# Refining a minibinder against a Desmospora MarR family regulator

The target is a DNA-binding MarR family transcriptional regulator from Desmospora.

Target sequence: MLSNTKPNPYIEKMDHISTEMIRLLNKRNEEELPFKPTSAKFILLHTLFKKGRCMVNDLSTKTNLTSGATTLALNRLEKDGIVQRTRDSHDRRVVWVELSEHGSALVQQLLLRRQQAWEKMLQALSEQEQEIFIQLMEKIHDEMKRSNDSASFLD

Starting binder, the first reference: MIEELKELIKKIKQEIKESEDNPMMQIILEDELYDVEDELEDAEESGGDDDPTVRYLNTPEGRAYLQQMYDNPGEENFDEFFQAHFGIDVNQ

The predicted pose of the binder on its target:
């Protein structure tokens, strides 16, 4: 299969457009928020916002982050007062993580700004075009998950 | 630890320069660089082993994490970056 792959003429254009869009989204968020959430930090914050309090031991699984990425991001977010860790009252080996009050407010602002940016970008598309765009994005995402979960696929 | 983090930062910065024709990889590497720079800041401010980040990085797991980033800059962050910026939840 690899030997039969023709160059895709859209790769350079896709790379340019996607990176331009990402830089524009990040610039707007940086102007509105006092911190810069890297990918691991954003994923953790989003998970805590959606699911509420989580056990530290479960976060790598819930976020699909490595243990290292999870540990380092949590340490920094706690130092910055955005999350807090507490020991379980019944099993002191269990540690819970949740957004602080300050952290919850910041995450709400971050998510609202991302939603607004997506809404503005999607306004360029008709409703039918938006449906197709999401379907294509889901298809790509599913393939990436399948490739990440399997050993190298080669004969 | 401080010297190991400084060497990792040099490695990532060099990879960013070598990726001028791959803007997506540069963004991913810049993300990784910010995180490692935070870790270096923590190590420099702590002056000792009481800092949770320094303590973790001195474990065998933490050292393996640093080595993997040094050997394969940006690789760990690729899926995280895609999820974070395109809003696709991988834990559905």
């Amino acid at each position: 299969m690899l030997s039969n792959t023709k160059p895709n003429p859209y790769i350079e254009k896709m790379d340019h457009i996607s990176t331009e869009m990402i830089r524009l989204l990040n610039k707007r968020n940086e102007e509105e928020l006092p911190f810069k959430p890297t990918s691991a930090k954003f994923i953790l914050l989003h998970t805590l916002f959606k699911k509420g309090r989580c056990m530290v031991n479960d976060l790598s699984t819930k976020t699909n982050l490595t243990s290292g990425a999870t540990t380092l991001a949590l340490n920094r977010l706690e130092k910055d007062g955005i999350v807090q860790r507490t020991r379980d009252s019944h099993d002191r080996r269990v540690v819970w993580v949740e957004l602080s009050e300050h952290g919850s407010a910041l995450v709400q602002q971050l998510l609202l700004r991302r939603q607004q940016a997506w809404e503005k970008m999607l306004q360029a598309l008709s409703e039918q075009e938006q449906e197709i765009f999401i379907q294509l994005m889901e298809k790509i995402h599913d393939e990436m998950k399948r490739s990440n979960d399997s050993a190298s696929f080669l004969d | 630890m401080i010297e190991e983090l400084k060497e990792l930062i040099k490695k990532i910065k060099q990879e960013i320069k070598e990726s001028e024709d791959n803007p997506m990889m540069q963004i991913i590497l810049e993300d990784e660089l910010y995180d490692v720079e935070d870790e270096l800041e923590d190590a420099e401010e702590s002056g000792g082993d009481d800092d949770p980040t320094v303590r973790y990085l001195n474990t065998p797991e933490g050292r393996a994490y640093l080595q993997q980033m040094y050997d394969n800059p940006g690789e760990e962050n690729f899926d995280e970056f895609f999820q974070a910026h395109f809003g696709i939840d991988v834990n559905q």

All structures and effects on binding described here are computational predictions, not measurements.

## 1. F78W+F81Y

F78W+F81Y leaves predicted affinity about the same, so the starting binder remains the reference. Both replacements lie in binder helix 5. F78 rests against target M144, whereas the larger tryptophan only grazes target F153. Y81 keeps phenylalanine's contact with target I22, reaches S39 and hydrogen-bonds to N26. Gains and losses may cancel.

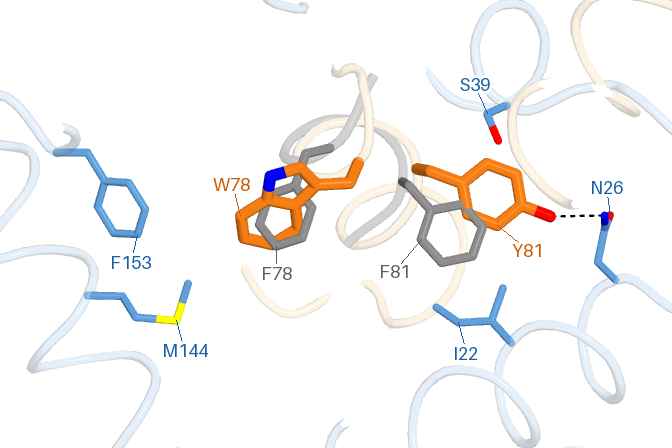
F81Y and F78W near target I22, N26, S39, M144 and F153, with old side chains gray, new ones orange and target residues blue. Throughout, dashed lines are the polar contacts of just the one model drawn; the description keeps to bonds found in a majority of the models.

## 2. E45T+V90L

E45T+V90L has no clear effect on predicted binding and is set aside. In binder helix 2, the neutral threonine gives up a salt bridge to target K79. In the terminal loop, V90 touches target H141, while leucine only brushes M144 and N148. Neither original contact appears essential.

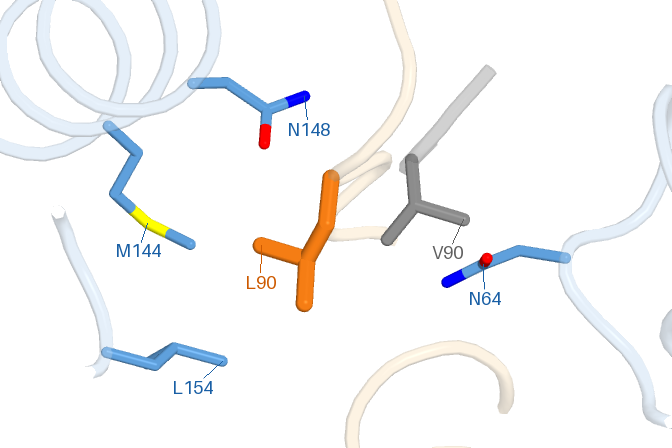
V90L near target N64, M144, N148 and L154, with the old binder laid onto the new pose.

## 3. E30P+E45K+L57V

E30P+E45K+L57V is predicted to weaken binding, and the reference stands. Binder E30 and E45 lose their salt bridges to target R23 and K79, and the shorter valine in helix 3 scarcely reaches target L72. Proline may also distort helix 2, where binder D38 loses its bridge to target K41. The cost cannot be assigned to one replacement.

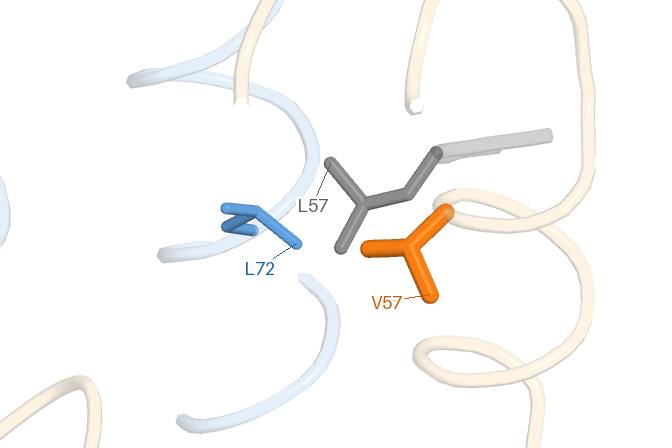
L57V beside target L72.

## 4. Y65F

With Y65F, predicted affinity is essentially unchanged, and tyrosine stays. This ring in binder helix 4 lies against target G68 and L72; phenylalanine keeps that fit and also touches A69. Small glycine and alanine residues leave room for a flat ring, and the hydroxyl seems dispensable.

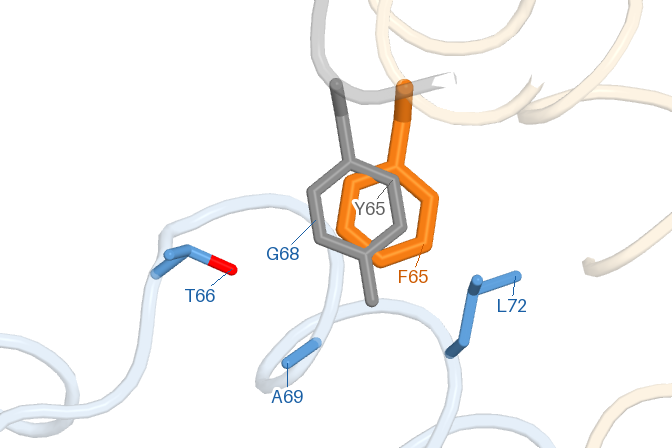
Y65F with target T66, G68, A69 and L72.

## 5. D38F

D38F is predicted to weaken binding sharply and is rejected. From binder helix 2, D38 forms salt bridges with target K41 and R76. The mutant cannot be placed reliably on the target, probably because a bulky, uncharged ring leaves those positive side chains without their partner.

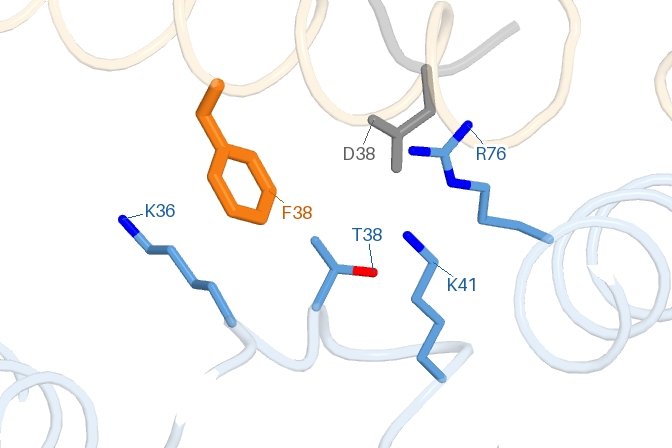
D38F laid onto the earlier design's pose, near target K36, T38, K41 and R76.

## 6. A84S

Predicted binding holds steady with A84S, which is not adopted. In binder helix 5, A84 touches target S39 and F42, and its backbone hydrogen-bonds to R114. Serine preserves these contacts, touches target I43 and adds a hydrogen bond to S39. That bond may only repay the cost of taking the hydroxyl out of water.

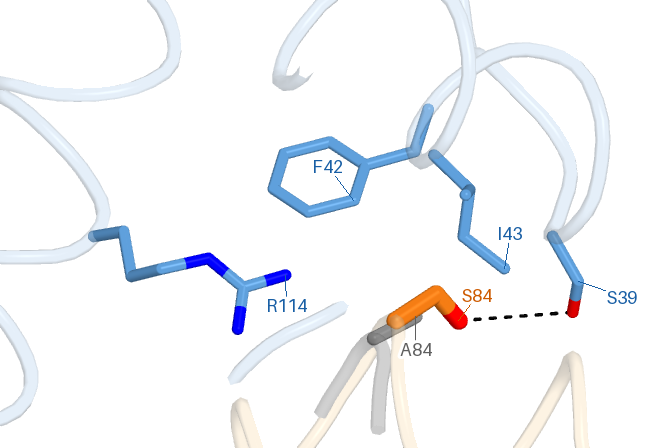
A84S among target S39, F42, I43 and R114.

## 7. N22R+H85N

N22R+H85N is predicted to strengthen binding and becomes the reference. Binder loop position 22 has no lasting hold on the target with either residue. In helix 5, N85 stays against target I22 but lacks histidine's hydrogen bond to N26. Elsewhere, binder D31 trades its hydrogen bonds to target S39 for a salt bridge with K36, and binder E39 leaves target L72 to pair with R76. The replaced residues' own contacts do not explain the gain.

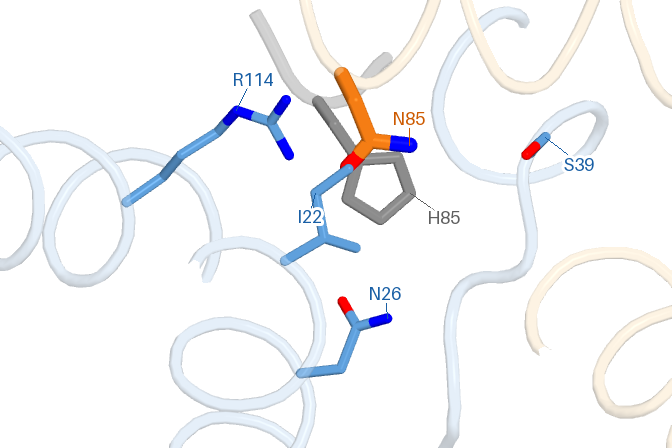
H85N with target I22, N26, S39 and R114.

## 8. Y65K+Q92N

Predicted affinity is far lower for Y65K+Q92N, so both replacements are dropped. The mutant has no dependable modelled position on the target. Binder Q92, at the chain's end, has no regular contact to lose, which makes Y65K the likelier cause: a flexible, charged lysine replaces the ring covering target G68, A69 and L72.

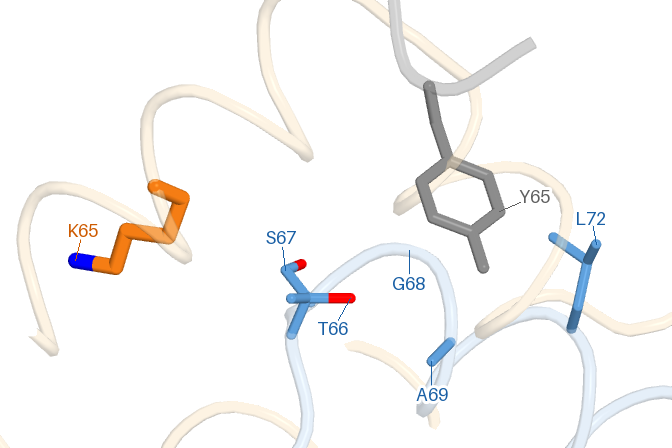
Y65K laid onto the earlier design's pose, near target T66, S67, G68, A69 and L72.

## 9. E30Y+Y65H+A84I

E30Y+Y65H+A84I makes little difference to predicted binding and is not kept. Binder Y30 loses glutamate's salt bridge to target R23 and finds no substitute. H65 still covers target G68 and L72, consistent with this site wanting a ring. I84 fits against target S39, F42 and I43 and retains the backbone bond to R114, suggesting some room to spare.

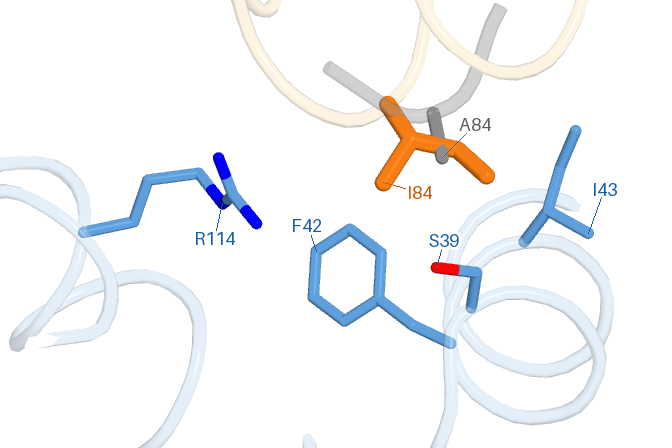
A84I among target S39, F42, I43 and R114.

## 10. E80Y

E80Y raises predicted affinity and becomes the reference. In binder helix 5, glutamate touches only target L65. Tyrosine spreads across target A40, I43, L65 and A69 and hydrogen-bonds to the backbone of T66. This largely nonpolar patch plausibly suits an aromatic ring with a polar tip better than a carboxylate. Meanwhile, binder D31 regains its bonds to target S39, and the salt bridges to target R23 and K36 disappear.

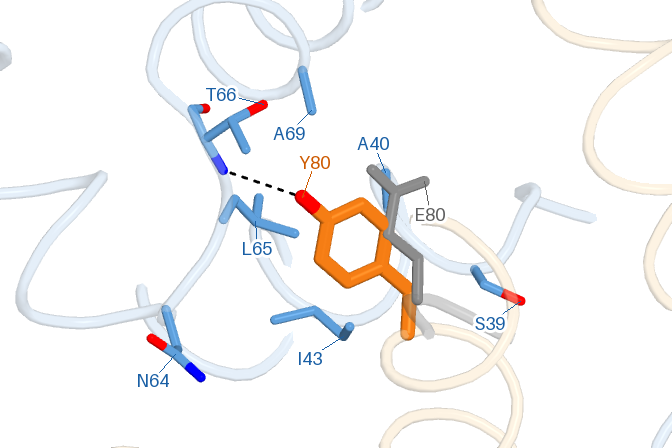
E80Y with target S39, A40, I43, N64, L65, T66 and A69.

## 11. D89N

Predicted affinity is much the same with D89N, and the reference is retained. Aspartate in the binder's terminal loop makes no persistent contact, while asparagine touches target N64 and hydrogen-bonds to it. A bond from a presumably mobile loop may be worth little.

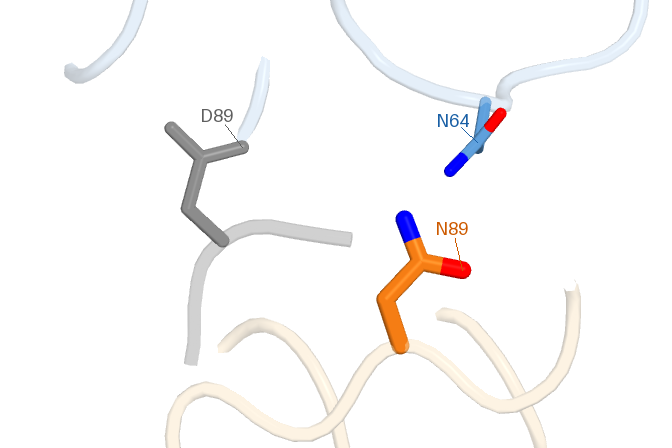
D89N beside target N64, with the old binder laid onto the new pose.

## 12. I27L+Y34K+D89N

I27L+Y34K+D89N is predicted to strengthen binding, and all three replacements carry forward. In binder helix 2, L27 keeps isoleucine's contacts with target T19 and R23 and adds the nonpolar I22. K34 settles against target T38, which tyrosine only skims. N89 now merely brushes target H46. Since D89N alone has little effect, closer packing along helix 2 is the likelier explanation, though neither replacement there is isolated.

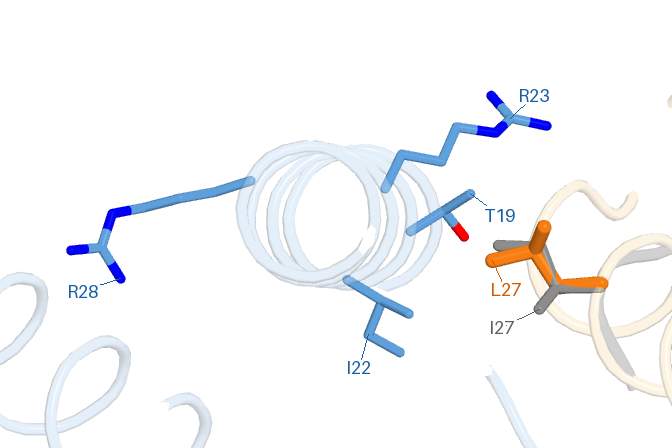
I27L with target T19, I22, R23 and R28.

## 13. E45Q+Y80W+N89H

E45Q+Y80W+N89H neither clearly strengthens nor weakens predicted binding, so the reference stays. Binder Q45 gives up the salt bridge to target K79, and H89 makes no stable contact. W80 still covers target I43, L65 and A69, but leaves S39 and A40 and hydrogen-bonds to the backbone of N64 instead of T66. Either aromatic residue seems able to serve this patch.

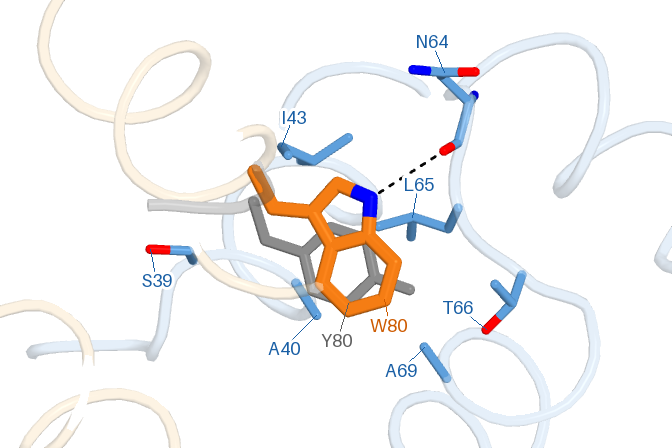
Y80W with target S39, A40, I43, N64, L65, T66 and A69.

## 14. L57M+F81Y+F86D

Predicted affinity is lower for L57M+F81Y+F86D, which is discarded. Binder M57 and Y81 preserve their predecessors' contacts with target L72 and I22, respectively. In helix 5, however, F86 rests on target I22, whereas aspartate only grazes H141. The binder shifts, and its M24 loses contact with target D15 and S18. Exchanging a nonpolar ring for a charge is the likeliest cause, though it is not tested alone.

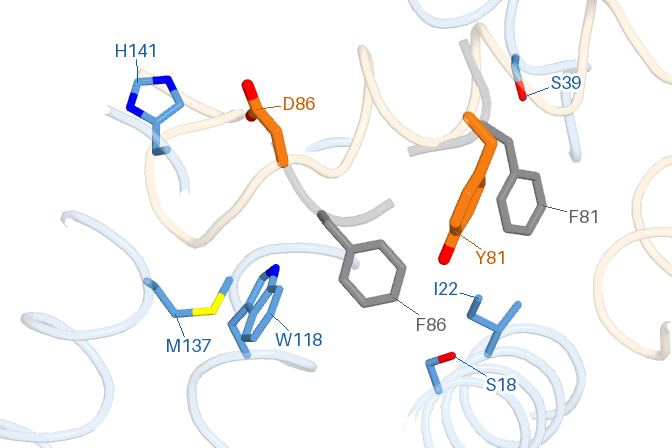
F86D and F81Y with target S18, I22, S39, W118, M137 and H141.

## 15. D35Q

D35Q is predicted to weaken binding and is not carried forward. In binder helix 2, D35 hydrogen-bonds to target T38 and forms a salt bridge with K41. The longer, neutral glutamine makes neither interaction and only skims target T38 and L72, while binder Y80 loses contact with target S39 and A40. A short, negative side chain appears well matched here.

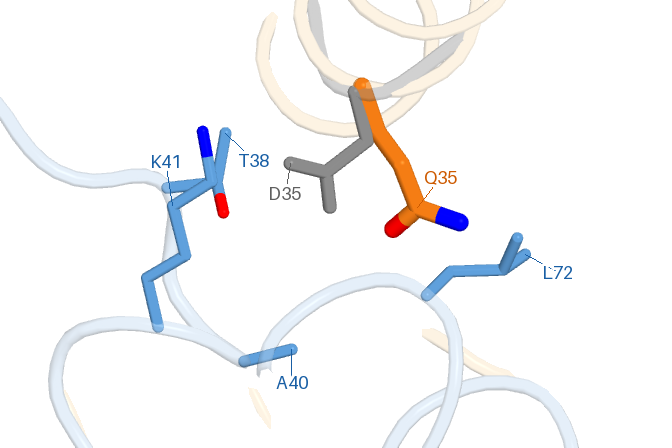
D35Q near target T38, A40, K41 and L72.

## What the target wants from a binder

The best design is mutant 12, which carries N22R+I27L+Y34K+E80Y+H85N+D89N. Its interface is modelled with confidence, and its predicted affinity is far higher than the starting binder's.

Final sequence: MIEELKELIKKIKQEIKESEDRPMMQLILEDELKDVEDELEDAEESGGDDDPTVRYLNTPEGRAYLQQMYDNPGEENFDYFFQANFGINVNQ

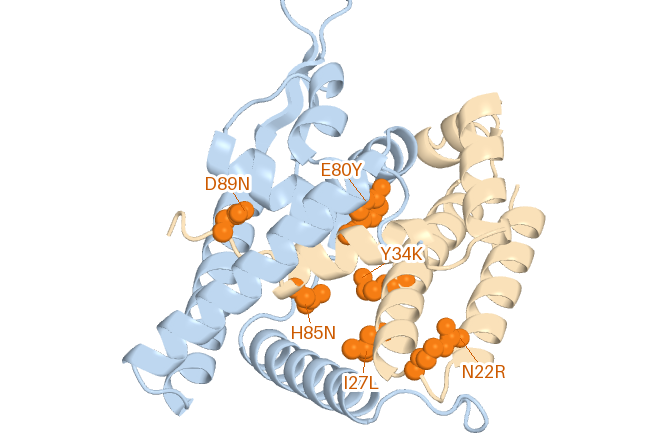
The final complex, with the target pale blue, the binder pale orange and side chains that differ from the start as orange spheres.

The predictions favor acidic residues on binder helix 2 facing the target's positive side chains. Binder D35 pairs with target K41, and binder D38 with target K41 and R76; replacing either aspartate alone lowers predicted affinity. Binder E41 and D42 extend this network but are untested, while the salt bridges from E30 and E45 appear dispensable.

They also favor rings on the target's nonpolar patches. Binder position 80 suits tyrosine, or apparently tryptophan, over target I43, L65 and A69, and E80Y is the only replacement shown to improve predicted binding by itself. Binder position 65 accepts tyrosine, phenylalanine or histidine over target G68 and L72, with binder Y56 and L57 also against that leucine. Target I22 is covered by largely nonpolar binder residues, including M24, L27, F81 and F86.

The predictions argue against removing the charge at binder positions 35 and 38. Less directly, they warn against lysine at 65, aspartate at 86 and proline within helix 2. Extra hydrogen bonds from positions 84 and 89 bring no clear predicted benefit by themselves.